Fitting an antibody to a chemoreceptor zinc-binding protein

How does an antibody cover a greasy patch without stranding the polar groups around it? This site on the chemoreceptor zinc-binding domain-containing protein from Iodobacter mixes exposed leucines and isoleucine with amides and charges, which need new partners if they lose their water.

Target: MGIFSYFFGKEKSKIDTYEPWELGLDLDAAINAHQNWKNRLELYLSENSTENLDPDIISCDDKCDLGKWIYSDKTSSIRSTEQYKTLLAAHKKFHYSAGNVVILSRLGKKEQANSAFENEYKLISEKVVFILDSMKRHTSF

Starting antibody variable domains: VH: EVKLVESGEGLVKPGGSLKLSCAASGFDFSKKVMSWVRQTPEKRLDWVAYIINFGGLSYYADTVKGRFTISRDNARNTLYLQMSSLKSEDTAMYYCTRHLYEGKISGLDVWGTGTTVTVSS VL: DIVMTQSQKFMSTSVGDRVSVTCKASQNVGNYLAWYQQKSGQSPKVVIYSASTRHSGVPDRFTGSGSGTDFTLTISNVQSEDLAEYFCHQYYSDTDTFGGGTKLEIK

Here is the predicted structure of the unmutated complex.
């Protein structure tokens, strides 16, 4: 818990603790991308989207930019931290939950798709964004 | 070859319990929505339950809710139906089925061979 | 629940004929409808999904039509192997329901 250290307004020492954004992750872009998924799913469920969402692709946690970063060599030094483990688990659940909403919608299960969106997807989506925001603000979570 | 094979057939008294299994092969089981559908002696088809891919979200027909539990073991490519508080109207051939979903299309594209459950006093 | 009605329980036809199996939904199900064929002693097999899309490997003499509440499975140039019971299935609502079946006999 709280493995990363940060110096505010001071010269860095010869040996610094790395922050996640210093490991090649654009936190603002990652937050925006995951917030945009919420809007895409809302539109898809309302049938106002022309997008053909593929649940097999969406459920994969290694295809988006955050997922690529999580599984990249850039994270090798932080993989034992609780912050990384929490992010990995939450991000995986995010993709599974998004995929399941699309699956239910494709099955014609309108009320069940809406319930999965409201009661499963939204909660895990907010958790992922919270974790990323905490990393951006250098706070423990 | 895509294949679904059910097992666990039985003759049970009202109020009894029985667990059905379905072995899946020839496809990525973990990526498919799976269902149980039953066919009564009168040949009527009744949907029983389905379970979606990850996370274990499951849904039940009103006639079995609270009495039946659908589950899956993706590591063993196996679908289950735990039945309890069985009634005579649960007598049927039980089919394991796979949902087709491409775009906004759905149907049951693979059916197992079926397994018989008889509930009689 | 959405009630699916197949008003004809039995139909007789001859090889080479054209036959239509009908299915009526108690409320609008859009095109969320499938047709299954079940031969004696066998499990059902999907023939049509999305009301009119033929499943892979199904002969083109099988045609699905309709939307909303009235649906038809048409078999042209009927063959002896088409002897089966045919079921419609709506998957529009949260509760899937099936028609009562239509048994096709070949004279």

Structures and binding effects alike are computed, not measured, and may be mistaken. H: and L: mark the antibody's heavy and light chains, and unprefixed residues belong to the target. Numbering runs sequentially along each chain. Each step makes replacements in the incumbent, the best design so far.

Problem: What comes of changing H:isoleucine 52 to leucine and L:tyrosine 91 to phenylalanine?

Solution: The pair scores above the start and becomes the incumbent. H:Leu52 keeps the contacts with Asn100 and Leu104 and adds Ile103, while L:Phe91 gains a backbone hydrogen bond to Lys109. Elsewhere, L:Tyr32 meets Gly108 and H:Leu57 leaves Glu120. Leucine's branching may suit this helix, but either replacement could be responsible.

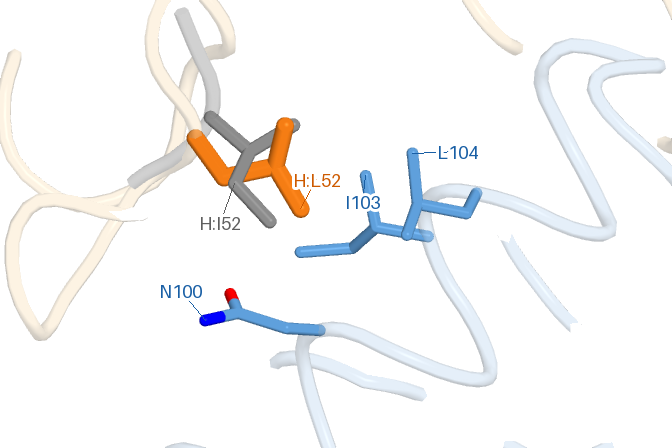
H:isoleucine 52 to leucine beside Asn100, Ile103 and Leu104, with the old side chain gray, the new one orange and target residues blue. Here and below, any dashes link polar atoms that lie close in one sampled model; some don't hold up in repeat predictions, and the text doesn't count them.

Problem: How do H:asparagine 53 to histidine and L:serine 93 to aspartate fare?

Solution: The modelled interaction is about as strong as before, so the incumbent stays. H:His53 still rests against Ile103, and L:Asp93 retains the backbone hydrogen bond to Lys109. H:Phe54 gains packing against Asn100 as H:Lys31 loses it against Asp56, possibly an even trade.

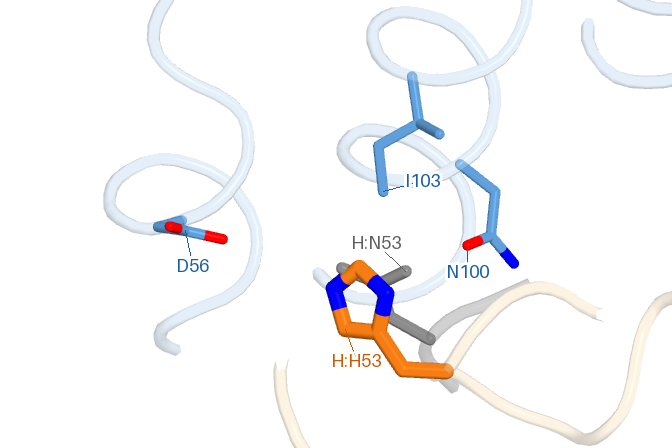
H:asparagine 53 to histidine, with Asp56, Asn100 and Ile103.

Problem: What about H:tyrosine 59 to phenylalanine with H:glycine 103 to lysine?

Solution: The calculation has no real preference, and neither is kept. H:Phe59 covers Leu104 and Gln112 as tyrosine does, suggesting that the hydroxyl adds little. H:Lys103, like glycine, only grazes Arg106. The backbone bond from L:Phe91 to Lys109 disappears without an evident net cost.

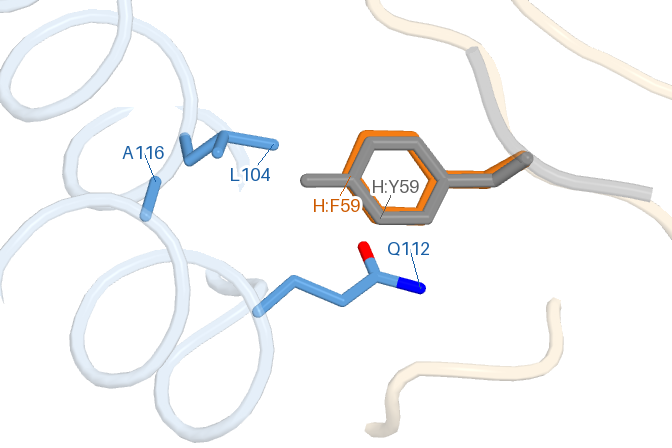
H:tyrosine 59 to phenylalanine, with Leu104, Gln112 and Ala116.

Problem: What follows from H:leucine 57 to phenylalanine, H:tyrosine 101 to arginine and L:tyrosine 32 to glycine?

Solution: The trio is expected to reduce affinity and is dropped. H:Arg101 forms a salt bridge with Asp56 but gives up tyrosine's packing against Ile103, Arg106 and Leu107. L:Gly32 loses Gly108, H:Asn53 leaves Ile103, and H:Phe54 loses its backbone bond to Asn100. These losses plausibly outweigh both the bridge and H:Phe57's added contact with Glu120.

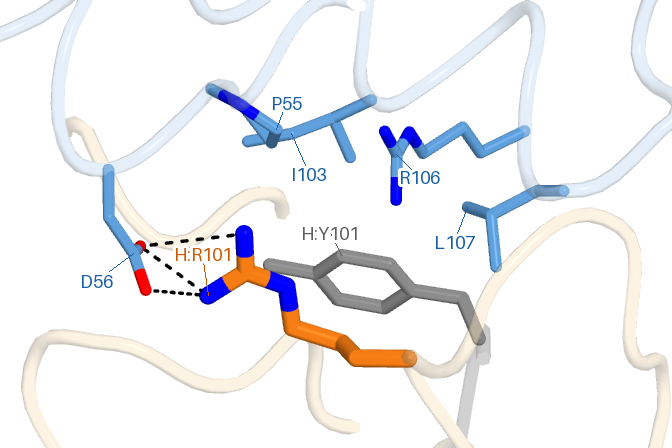
H:tyrosine 101 to arginine, with Pro55, Asp56, Ile103, Arg106 and Leu107.

Problem: What is the effect of H:asparagine 53 to alanine and L:aspartate 96 to leucine?

Solution: The modelled interaction gets weaker, and the incumbent stands. Leucine cannot reproduce L:Asp96's salt bridge with Lys109, and the short H:Ala53 hardly reaches Ile103. H:His99 also loses Leu107, although H:Phe54 spreads onto Pro55, Gly99 and Asn100. The broken charge pair is a likely cause, but it is not tested alone.

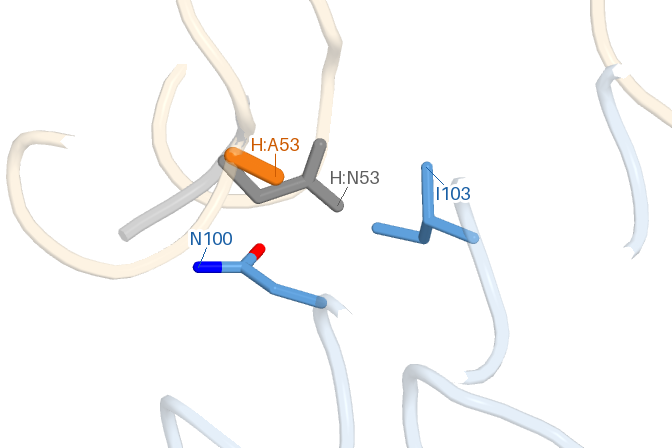
H:asparagine 53 to alanine, with Asn100 and Ile103.

Problem: How does the design respond to L:tyrosine 92 to lysine and L:serine 93 to lysine?

Solution: The pair is favored by the calculation and carried forward. L:Lys92 merely brushes Gly108, as tyrosine does, and now Lys109 too. L:Lys93 keeps the existing backbone bond to Lys109. These nearly unchanged contacts do not explain the gain.

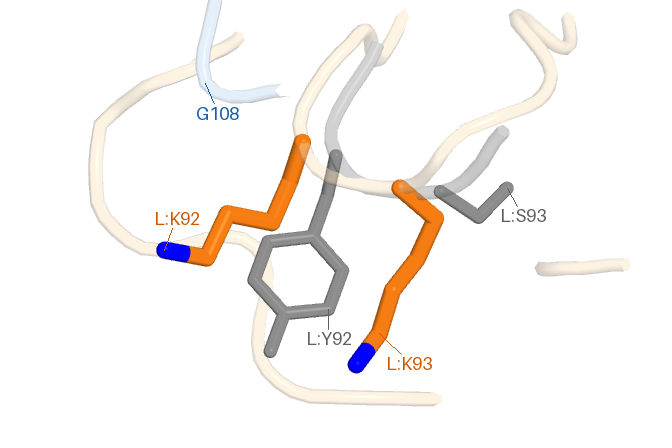
L:serine 93 to lysine and L:tyrosine 92 to lysine, with Gly108.

Problem: What happens with H:phenylalanine 54 to tyrosine and H:glycine 55 to leucine?

Solution: Together they are expected to enhance affinity, and both join the incumbent. H:Tyr54 preserves the packing against Ser59 and Tyr96 and the backbone bond to Asn100, while adding a hydrogen bond to Ser59 and packing against Asn100. H:Leu55 lies against Tyr96 and Ser97, where glycine has no lasting contact. The new hydroxyl and the extra nonpolar surface may both contribute.

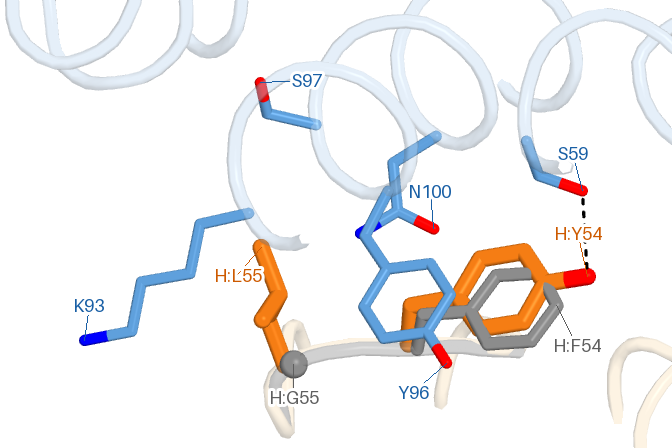
H:phenylalanine 54 to tyrosine and H:glycine 55 to leucine, with Ser59, Lys93, Tyr96, Ser97 and Asn100.

Problem: Where do H:tyrosine 54 to aspartate and H:tyrosine 59 to leucine lead?

Solution: The design scores far below the incumbent and is discarded. H:Asp54 holds none of tyrosine's contacts with Ser59, Tyr96 and Asn100, and H:Leu59 keeps Gln112 but loses Leu104. H:Tyr50 also lets go of Lys109 and Gln112. Removing both rings seems to unsettle their neighbors, beyond what gains such as a hydrogen bond from H:Asn53 to Asn100 can repay.

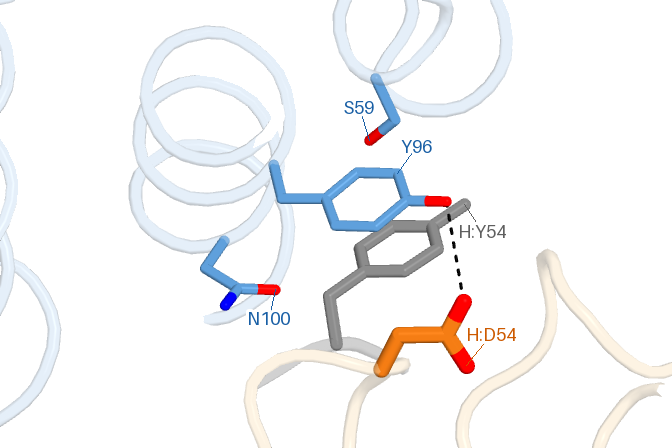
H:tyrosine 54 to aspartate, with Ser59, Tyr96 and Asn100.

Problem: What do H:leucine 52 to isoleucine and H:asparagine 53 to aspartate do?

Solution: They are disfavored by the calculation and left behind. H:Ile52 touches the same residues as leucine here, and H:Asp53 still meets Ile103. However, the new carboxylate sits near the negative Asp56. Repulsion is a reasonable explanation, though the return to isoleucine may share the cost.

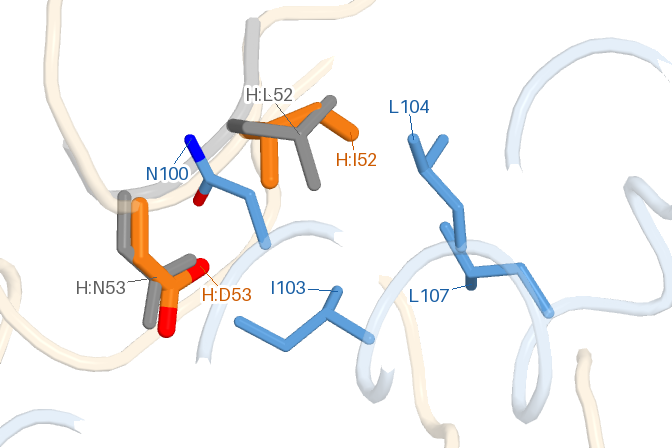
H:leucine 52 to isoleucine and H:asparagine 53 to aspartate, with Asn100, Ile103, Leu104 and Leu107.

Problem: How do H:histidine 99 to methionine, H:glycine 103 to proline and L:aspartate 94 to asparagine fare?

Solution: The modelled interaction gets stronger, making this the incumbent. L:Asn94 exchanges a like-charge encounter with Glu111 for a hydrogen bond, while keeping hold of Gln112. H:Met99 takes over the contact with Leu107, H:Pro103 settles against Arg106, and H:Tyr101 gains contact with Pro55 and a hydrogen bond to Asp56. A neutral amide of similar size probably relieves repulsion, but the credit belongs to the set.

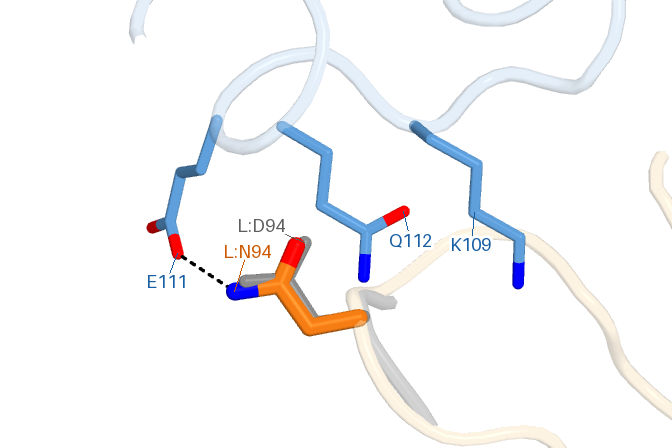
L:aspartate 94 to asparagine, with Lys109, Glu111 and Gln112.

Problem: What comes of H:leucine 52 to serine and L:phenylalanine 91 to asparagine?

Solution: The pair is expected to reduce affinity sharply and is not kept. H:Ser52 hydrogen-bonds to Asn100 but surrenders leucine's packing across Asn100, Ile103 and Leu104. L:Asn91 loses the backbone bond to Lys109 and only skims that region. Although nearby tyrosines pick up contacts, small polar groups appear to be poor substitutes for nonpolar bulk here.

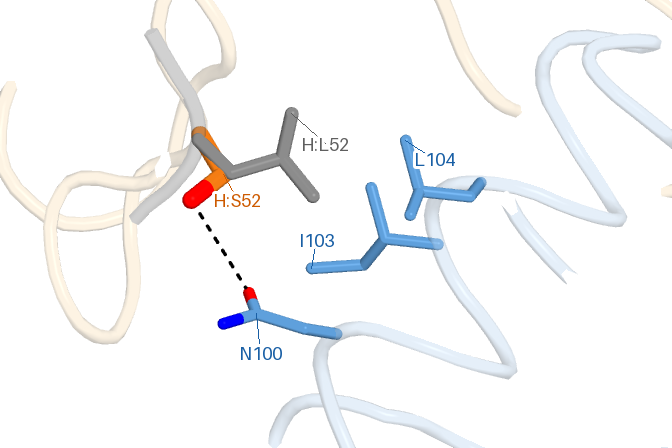
H:leucine 52 to serine, with Asn100, Ile103 and Leu104.

Problem: What about H:lysine 31 to serine with L:asparagine 94 to tryptophan?

Solution: The calculation strongly disfavors them, so the incumbent remains. L:Trp94 retains the Gln112 contacts but loses the hydrogen bond to Glu111, and H:Ser31 loses a faint touch on Asp56. A bulky ring may fit this polar edge poorly, though the contacts only partly explain so large a drop.

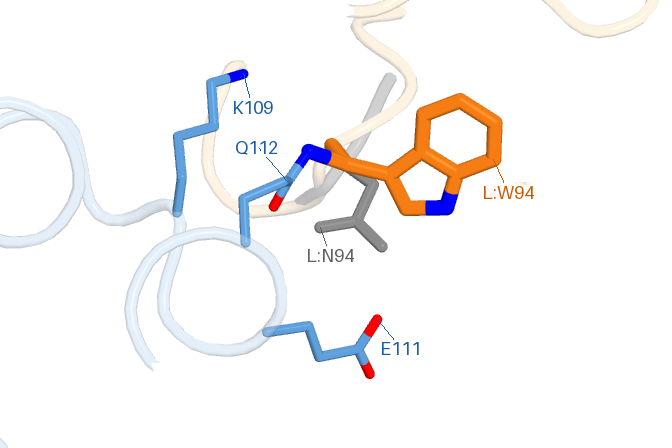
L:asparagine 94 to tryptophan, with Lys109, Glu111 and Gln112.

Problem: What follows from H:asparagine 53 to proline and L:serine 52 to threonine?

Solution: The design scores about level with the incumbent, which stays. H:Pro53 still leans on Ile103, suggesting that this contact needs no amide. Neither serine nor threonine at L:52 makes sustained contact with the target.

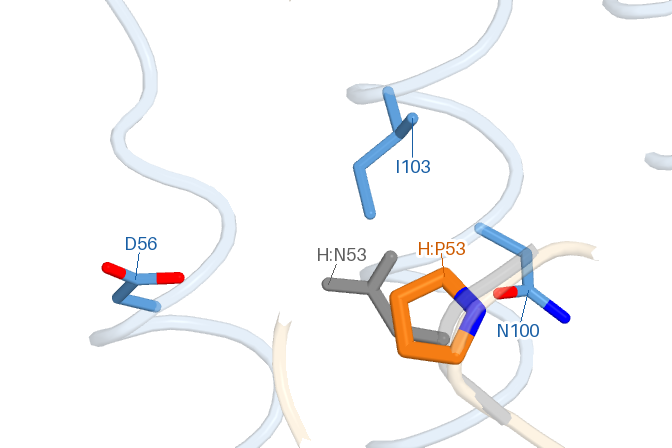
H:asparagine 53 to proline, with Asp56, Asn100 and Ile103.

Problem: What happens with H:glutamate 102 to serine and L:glycine 30 to lysine?

Solution: Predicted affinity is essentially unchanged, and neither is adopted. H:Glu102 only grazes Arg106 despite their opposite charges, and serine does the same, so there is probably little to lose. L:30 stays off the interface with either residue.

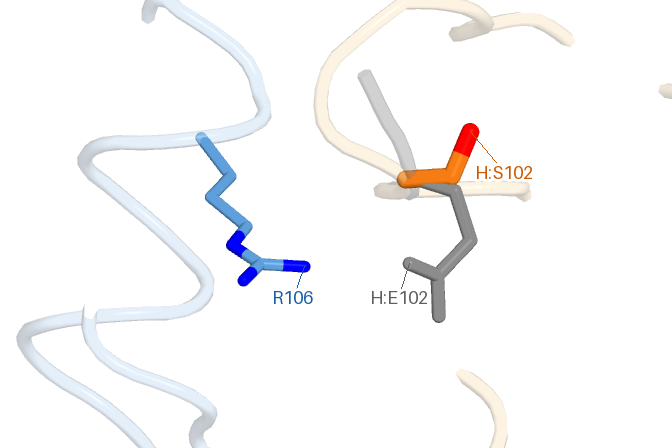
H:glutamate 102 to serine, with Arg106.

The overall best is the incumbent from the tenth step, which scores far above the start and has a confidently predicted interface. It carries H:Leu52, H:Tyr54, H:Leu55, H:Met99, H:Pro103, L:Phe91, L:Lys92, L:Lys93 and L:Asn94.

Final design: VH: EVKLVESGEGLVKPGGSLKLSCAASGFDFSKKVMSWVRQTPEKRLDWVAYILNYLGLSYYADTVKGRFTISRDNARNTLYLQMSSLKSEDTAMYYCTRMLYEPKISGLDVWGTGTTVTVSS VL: DIVMTQSQKFMSTSVGDRVSVTCKASQNVGNYLAWYQQKSGQSPKVVIYSASTRHSGVPDRFTGSGSGTDFTLTISNVQSEDLAEYFCHQFKKNTDTFGGGTKLEIK

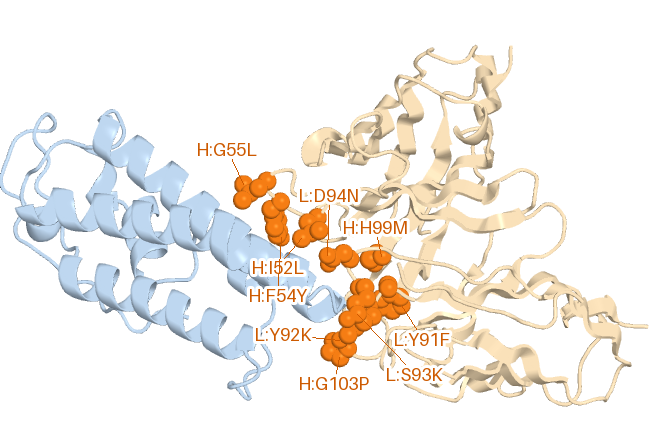
The whole final complex, with the target pale blue, the antibody pale orange and side chains that differ from the start as orange spheres.

What does this target want? Since the replacements come in groups, preferences at single positions are inferences. The predictions favor nonpolar and aromatic cover along the helix from Tyr96 to Leu107: leucines at H:52 and H:55, tyrosines at H:54 and H:101 that both pack and hydrogen-bond, and an aromatic ring at H:59. H:Met99 and H:Pro103 extend that cover over Leu107 and Arg106.

Around Lys109, Glu111 and Gln112, they favor matched polar partners: aspartate at L:96, a small neutral amide at L:94 and tyrosine at H:50. L:93 keeps its backbone bond with varied side chains, and H:53 tolerates asparagine, histidine or proline against Ile103. The predictions argue against placing acids beside Asp56 or Glu111, putting a bulky ring at L:94, removing Lys109's salt bridge, or trading broad packing for an isolated polar contact.